The target was a MaoC-like domain-containing protein.

Target sequence: MKIPMAFEVGKTASITKKITLEDIESFAKISGDDQPVHLSADYASNTRFGGQIAHGTILVGLISAILGNVMAGDDYTVIFLGQSCKWISPVKLNDSVTAECLVTKVRNDKPIVSLSCICTNQDQVKVMEGTATVYIDAYPYKS

Starting nanobody, numbered sequentially along the chain: QVQLQESGGGLVQPGGSLRLSCAASGTIFKLNATGWYRQAPGKERELVASILSNGGTAYAESVEGRFTISRDNVKNTLYLQMNSLKPEDTAMYYCRDKGSRSWGQGTQVTVSS

Modelled complex:
């Protein structure tokens, strides 16, 4: 059983992404989550947030991107098996979010990896924490 | 056929700057995760910086704050701005397009001590 060194216990990886209006509109389109707190500046200004906020579930996509694009090498496909999330603070329109994963466990019998995940904004405020479990599949698939 | 062509390498003094470019044909960078890797003599190729299709970026710890990856979607060109260069940055630098699994030929960066 082989896994990339990036998935050894104790390894970390991160990405930083500014969450733009285009991102929010695109996510609303693909998800169907078009609630006005995300899409209407006027509506959002009259909420406790004082302005538009990103869908919390965008952050799950950032976790997926770390695992598949940053940590996996050219010789692997990452298959998402599980995810837990606790959203702690809102992500406001145009916030920059840094998502970071830390490998906490690698099974000895299968290429299944457990990770802890944290997202913070540009002010180092935690906006999400959670876990991920993935299967690390060799590429190309041996048939 | 995907072709990637790096340019902008050279010899520079410590503390100097270089800008690397990677022009692509046969692939569209904005649809893929793309990045810069480097390989020093006797060492394994390592990730330097990635930019994802959604614009998210990742950097190796050794270059964070000094290097900036960017992409020009009109020109289909990937860039690496390298500031505050150190002798440890000396390496052959490669452009990578993960969608096509393609590598460029490389451009040498040498930082004299």
């Amino acid at each position: 059983m082989k896994i990339p060194m990036a998935f050894e216990v104790g390894k970390t990886a991160s990405i930083t992404k500014k969450i733009t209006l285009e991102d929010i509109e695109s996510f609303a389109k693909i998800s169907g989550d078009d609630q006005p707190v995300h899409l209407s500046a006027d509506y959002a200004s009259n909420t406790r947030f004082g302005g538009q906020i990103a869908h919390g579930t965008i952050l799950v996509g950032l976790i997926s991107a770390i695992l598949g694009n940053v940590m996996a090498g050219d010789d692997y496909t990452v298959i998402f098996l599980g995810q837990s999330c606790k959203w702690i603070s809102p992500v406001k329109l145009n916030d920059s979010v840094t998502a970071e994963c830390l490998v906490t466990k690698v099974r000895n019998d299968k290429p299944i990896v457990s990770l802890s995940c944290i997202c913070t904004n540009q002010d180092q405020v935690k906006v999400m924490e959670g876990t991920a479990t993935v299967y690390i599949d060799a590429y190309p698939y041996k048939s | 056929q995907v072709q990637l062509q790096e340019s902008g390498g050279g010899l520079v003094q410590p503390g100097g700057s270089l800008r690397l470019s990677c022009a692509a044909s046969g692939t569209i960078f904005k649809l893929n995760a793309t990045g810069w890797y480097r390989q020093a003599p006797g060492k394994e190729r390592e990730l330097v910086a990635s930019i994802l299709s959604n614009g998210g970026t990742a950097y190796a710890e050794s270059v964070e704050g000094r290097f900036t990856i960017s992409r020009d979607n009109v020109k289909n060109t990937l860039y690496l701005q390298m500031n505050s260069l150190k002798p440890e940055d000396t390496a052959m630098y490669y452009c990578r397009d993960k969608g096509s699994r393609s590598w460029g030929q490389g451009t040498q960066v040498t930082v004299s001590s």

All structures and binding changes described here were computed predictions, not experimental observations.

## Mutant 1

If tested, S53I+N54G+T57I+G99R was expected to come out ahead of the starting design. In the binder's CDR2, G54 kept the backbone hydrogen bond to target K17 but lost the packing that asparagine had provided. I57 preserved the main-chain pairing with target T16, a strand residue. I53 and R99, like their predecessors, made no steady contact, and binder A33 lost its packing against target N69. These contacts did not explain the gain. The mutant became the working design.

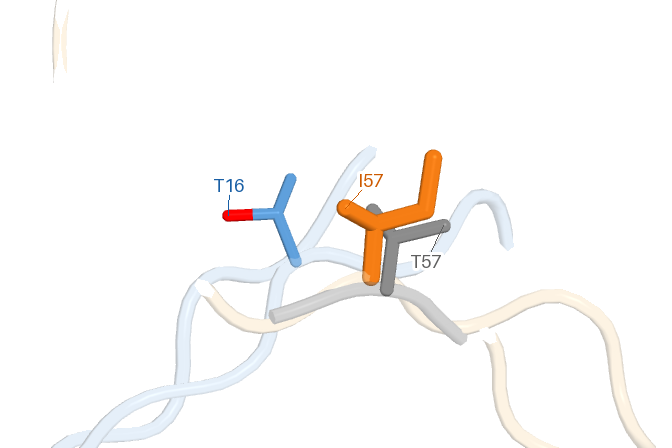
T57I beside target T16, with the old side chain in gray, the new one in orange and the target in blue. Throughout, dashed lines are the polar contacts of just the one model drawn; the description keeps to bonds found in a majority of the models.

## Mutant 2

Against the target, G54R+I57L+R96L+R101T was predicted to perform far worse than the working design. No reliable binding arrangement emerged. In the binder's CDR3, R96 had formed a salt bridge with target D74, while R101 had hydrogen-bonded to the D74 backbone and rested against target Y139. Removing both positive charges beside this acidic loop plausibly hurt, although the CDR2 substitutions could also have contributed.

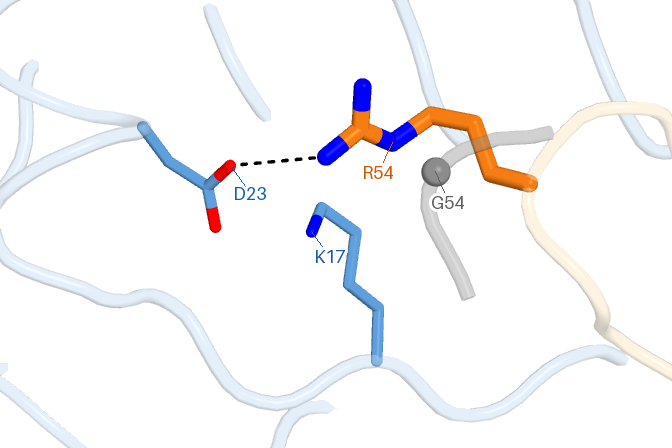
G54R with target K17 and D23.

## Mutant 3

In this binder, G54Y+G56Q+R101S sharply reduced predicted binding, and the complex could not be modelled with confidence. Both glycines had lain along the target strand, G54 bonding to K17 and G56 grazing T16 and K17. Larger side chains may have crowded the strand or altered the loop's turn. Serine was also probably too short to reach target D74 and Y139 as R101 had.

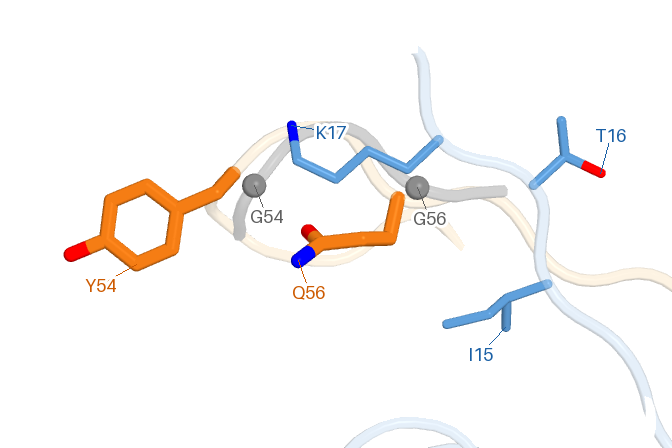
G54Y+G56Q with target I15, T16 and K17.

## Mutant 4

Carrying L52I+R96K+R101L, the binder formed a weaker modelled interaction than the working design did. I52 still packed against target I15 and N69, K96 retained the salt bridge to target D74, and binder E61 gained a hydrogen bond to target T12. L101 lay against D74 but lost arginine's backbone hydrogen bond and its contact with target Y139. Leucine's side chain cannot donate a hydrogen bond, making R101L a plausible but unproven cause.

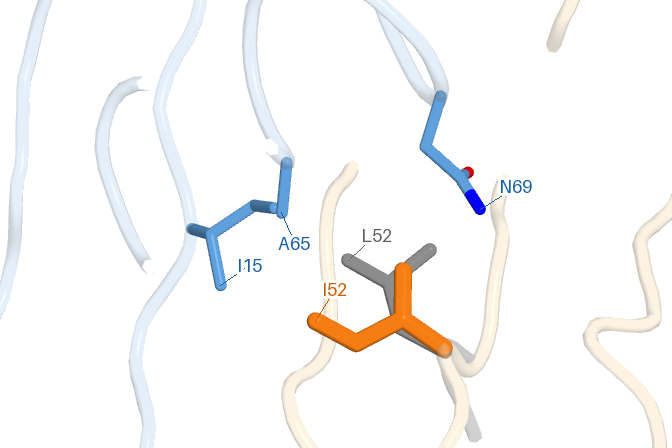
L52I with target I15, A65 and N69.

## Mutant 5

The affinity of G54K+G56L+R96Y was estimated to be far lower than that of the working design. Its placement was uncertain, leaving only the old contacts as clues. Two flexible glycines beside the target strand had again given way to large residues, and neutral tyrosine could not reproduce R96's salt bridge with target D74.

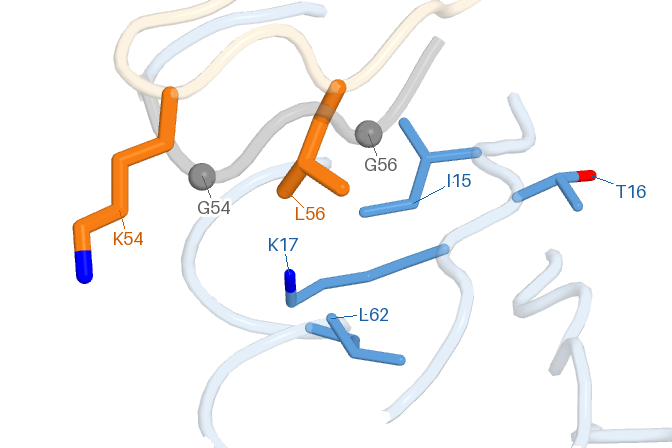
G54K+G56L with target I15, T16, K17 and L62.

## Mutant 6

In a test, L52I+I57Y+A58I+Y59I would be expected to finish behind the working design. Y57 added packing against target T16 while keeping the backbone bond, I58 reached target I15 as well as V70, and I59 brushed target S14. However, I52 held only I15, losing target N69, and binder R101 lost target Y139. Extra hydrophobic contact along the strand apparently did not make up for losses elsewhere.

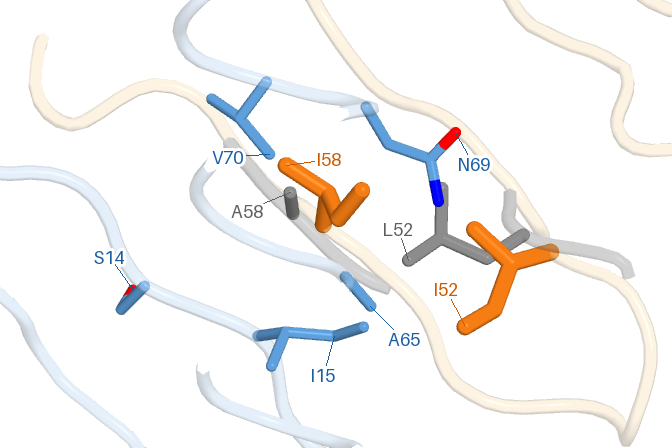
L52I+A58I with target S14, I15, A65, N69 and V70.

## Mutant 7

L52D+R96H performed far worse against the target than the working design in the predictions, which yielded no dependable complex. L52 had packed against target I15 and N69, and placing a charged aspartate against the nonpolar I15 would probably carry a desolvation cost. Histidine, mostly neutral, was also unlikely to preserve R96's salt bridge with target D74. This mutant alone could not separate the two effects.

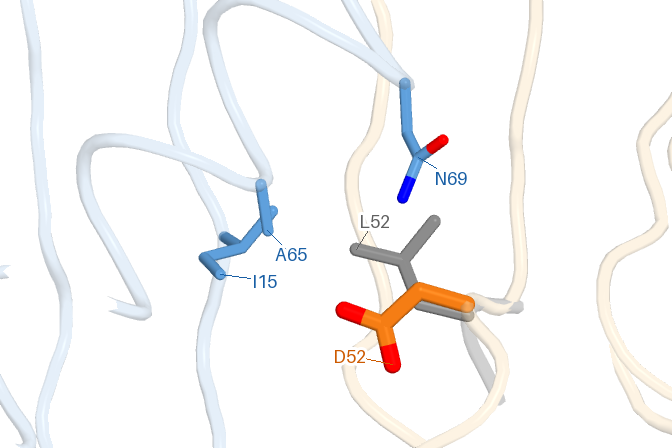
L52D, overlaid on the earlier design's pose, with target I15, A65 and N69.

## Mutant 8

In this binder, L52W+G54A greatly reduced computed binding and left the binding mode unresolved. Tryptophan, though hydrophobic, may have been too bulky for leucine's place against target I15 and N69. Alanine added only a methyl group, but glycine allows backbone angles that alanine disfavors, so the turn bonding to target K17 may also have been strained.

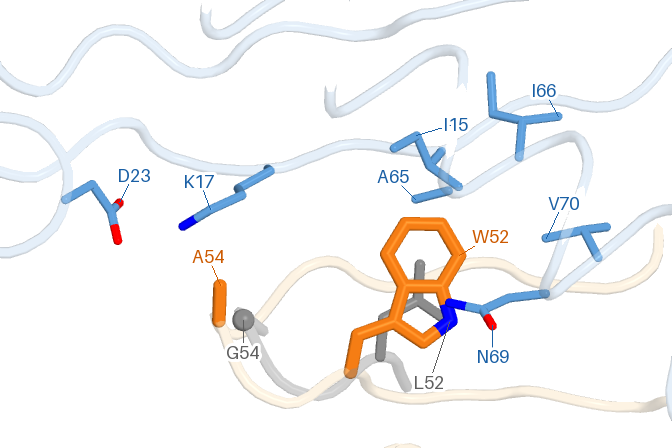
L52W+G54A with target I15, K17, D23, A65, I66, N69 and V70.

## Mutant 9

With G54H+R101Y, the binder's predicted interaction was far weaker than that of the working design. The new contacts could not be assigned reliably. Histidine put a ring where glycine had approached target K17, while tyrosine removed the flexible, charged side chain that had reached the backbone of target D74. Either change could have been responsible.

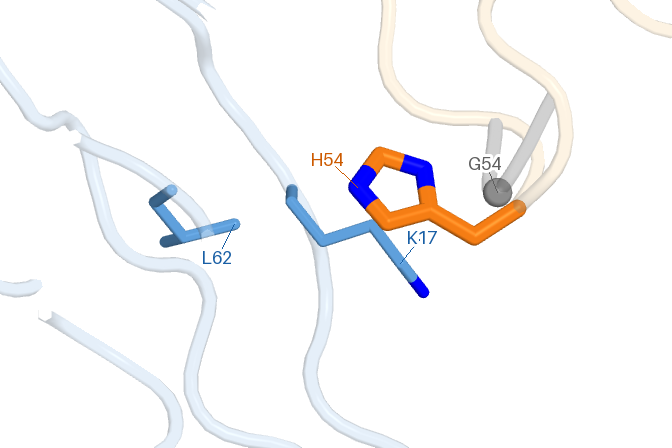
G54H with target K17 and L62.

## Mutant 10

The estimated affinity of L52I+G54D+G55S+Y59W fell far below that of the working design, with no convincing bound structure. Earlier mutants containing I52 had still docked against target I15, which pointed tentatively to the other substitutions. G54 had bonded to target K17 and G55 had skimmed target T16, so replacing both may have distorted the turn. Binder Y59 had no steady contact to lose.

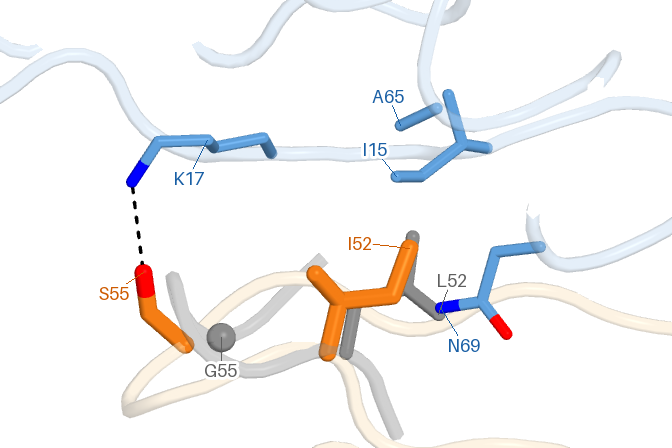
L52I+G55S with target I15, K17, A65 and N69.

## Mutant 11

If tested, A33T+G56A+A58H was expected to come out ahead of the working design. Where G56 had only grazed the strand, A56 packed against target I15 and K17. H58 kept alanine's contact with target V70 and added a hydrogen bond to the backbone of target S14, its ring offering both a packing surface and polar nitrogens. T33 lightly touched target N69, and binder L52 gained contact with target A65.

A methyl at position 56 apparently fitted where glutamine and leucine may not have, though no substitution could be credited alone. All three were carried forward.

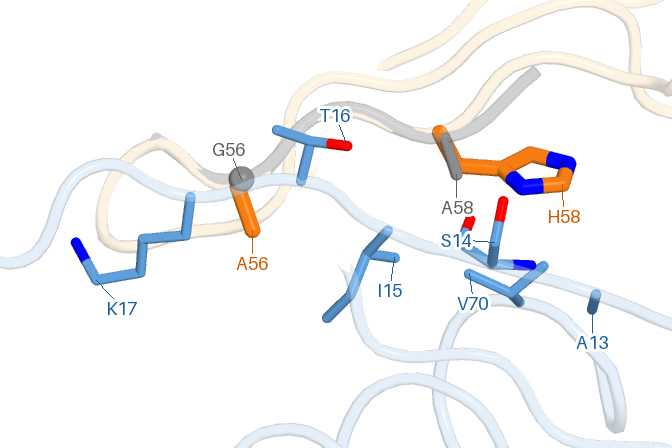
G56A+A58H with target A13, S14, I15, T16, K17 and V70.

## Mutant 12

Against the target, G55D+R96H was predicted to perform better than the working design. D55, like glycine, only brushed target T16. H96 exchanged the salt bridge with target D74 for a hydrogen bond, and binder T33 now packed against target N69. The contacts did not fully explain the gain, but a salt bridge at position 96 was evidently dispensable here, making L52D the likelier problem in mutant 7. Both substitutions joined the working design.

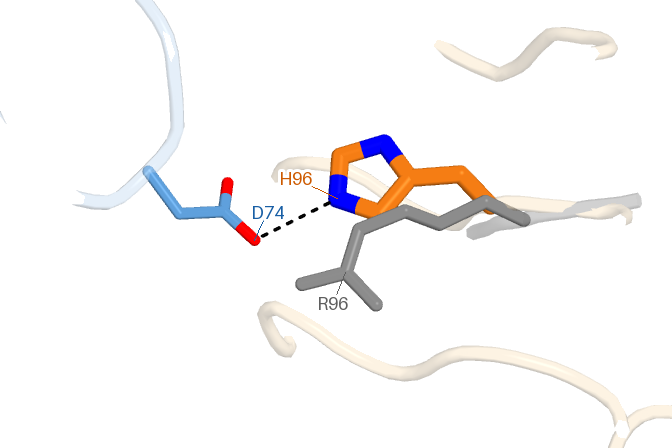
R96H with target D74.

## Mutant 13

In this binder, L52M+D55H+I57N+H58M severely reduced predicted binding. M52 kept target I15 and N69 but lost A65 and V70. N57 no longer paired with the backbone of target T16, M58 retained V70 without the bond to target S14, and binder A56 lost I15. H55 gained packing against target I15, K17 and L62. Together, these changes suggested that CDR2 had shifted, trading well-aligned hydrogen bonds for less useful packing.

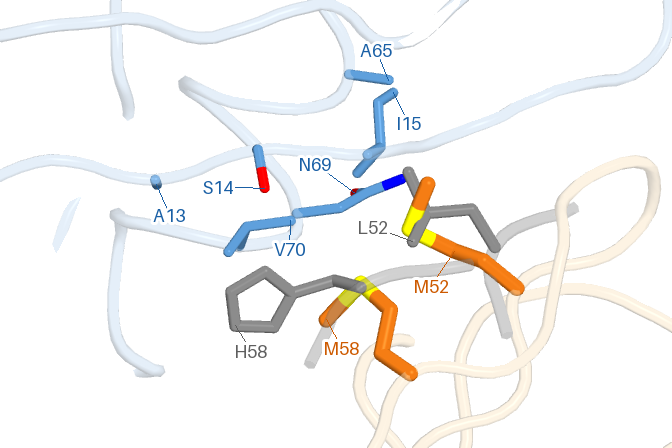
L52M+H58M with target A13, S14, I15, A65, N69 and V70.

## Mutant 14

Carrying G54A+K98E, the binder formed a far weaker modelled interaction than the working design did. Yet A54 kept the backbone bond to target K17, and E98 hydrogen-bonded to target N69, against which lysine had packed. The contacts therefore did not account for the drop. Glutamate may have been repelled by target D74 and D75, or alanine may have strained the CDR2 turn.

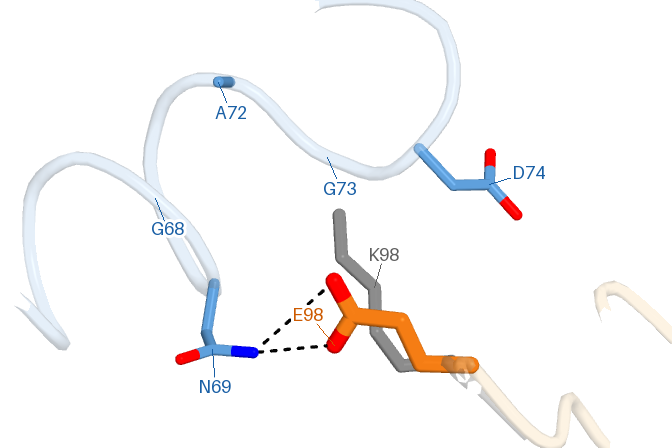
K98E with target G68, N69, A72, G73 and D74.

## Mutant 15

The affinity of L52T+H96N+R101K was estimated to be far lower than that of the working design. The shorter T52 only skimmed target I15 and N69, N96 lost the bond to target D74, and binder framework residue L47 lost target V70. R101 had by now engaged target D74, D75 and Y139, including a salt bridge to D75, whereas K101 scarcely reached D74 and Y139. Positive charge alone did not appear to replace arginine's reach and flat, hydrogen-bonding guanidinium group.

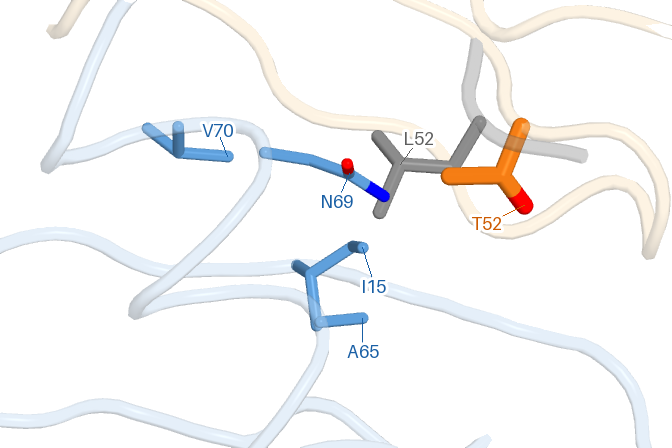
L52T with target I15, A65, N69 and V70.

## Mutant 16

L52Y+G54P+R101L was computed to perform far worse against the target than the working design, and no trustworthy complex emerged. Tyrosine may have overfilled leucine's site among target I15, A65, N69 and V70. Proline restricted the backbone and removed its amide hydrogen beside target K17, while leucine could not supply R101's polar bonds to target D74 and D75.

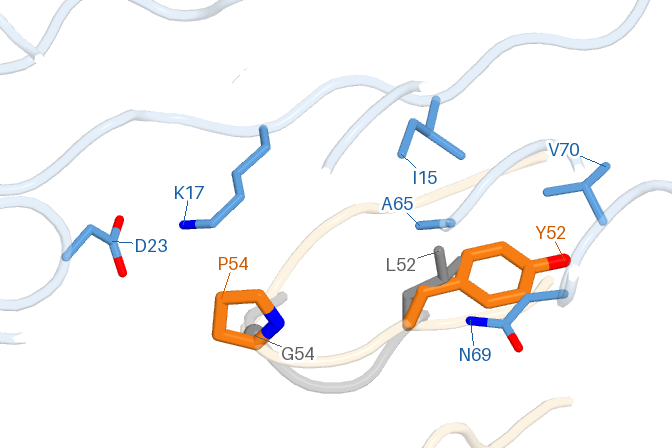
L52Y+G54P with target I15, K17, D23, A65, N69 and V70.

## Mutant 17

In this binder, T33H+A56D+I57F+H96R cut predicted binding drastically and left the docking uncertain. T33 had both packed against and hydrogen-bonded to target N69, a fit that a larger ring might have spoiled. D56 put a charge where a methyl had met target I15. Arginine at 96 and an aromatic residue at 57 had each appeared in docked designs, so positions 33 and 56 were the likelier causes.

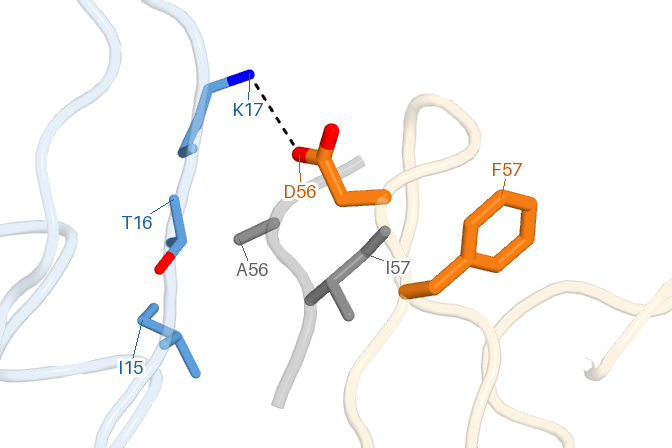
A56D+I57F with target I15, T16 and K17.

## Mutant 18

With L52W+D55Y+I57Q+R101Y, the binder's expected interaction was far weaker than that of the working design, and its position on the target could not be established. Bulky aromatics replaced both the leucine that had fitted between the target's strand and helix and the arginine that had held its acidic loop. The changes at 55 and 57 may also have disturbed the pairing with target T16.

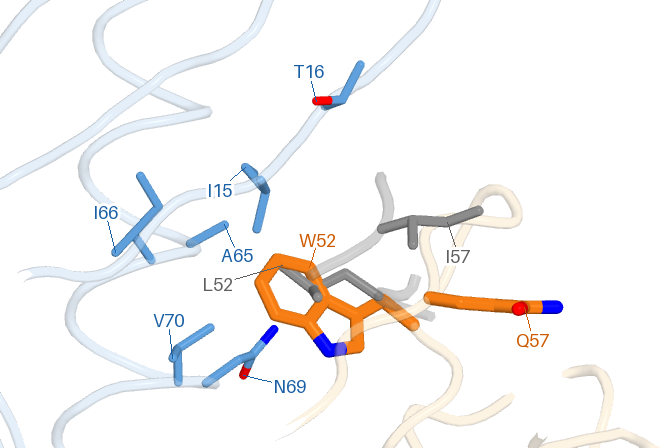
L52W+I57Q with target I15, T16, A65, I66, N69 and V70.

## What the predictions favored

The best design was mutant 12, which was predicted to bind far better than the starting nanobody. It carried A33T+S53I+N54G+G55D+G56A+T57I+A58H+R96H+G99R.

Final sequence: QVQLQESGGGLVQPGGSLRLSCAASGTIFKLNTTGWYRQAPGKERELVASILIGDAIHYAESVEGRFTISRDNVKNTLYLQMNSLKPEDTAMYYCHDKRSRSWGQGTQVTVSS

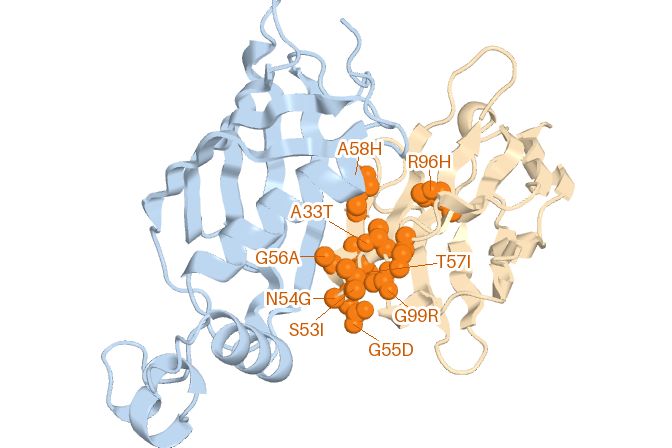
The final complex, with the target in pale blue, the binder in pale orange and side chains that differ from the start as orange spheres.

Because substitutions always came in groups, preferences at single positions remained inferences. Along the target strand, the predictions favored a CDR2 that hydrogen-bonded to K17, T16 and S14 through binder G54, I57 and H58. This went with glycine at 54, a small nonpolar side chain at 56, an undisturbed backbone at 57, and a residue at 58 able both to pack and to hydrogen-bond.

At the target helix, they favored leucine at binder position 52, bridging target I15 to A65, N69 and V70. The small, polar T33 and the long K98 of the binder met target N69, while framework L47 met V70. At the target's acidic loop, they favored a hydrogen-bonding partner for D74 at binder position 96, and arginine at 101 to engage D74, D75 and Y139.

The predictions argued against replacing binder L52, G54 or R101, since every mutant that did so fell behind. Combinations that put a bulky or charged residue at 56, placed an acid at 98, or broke the backbone pairing at 57 were also disfavored.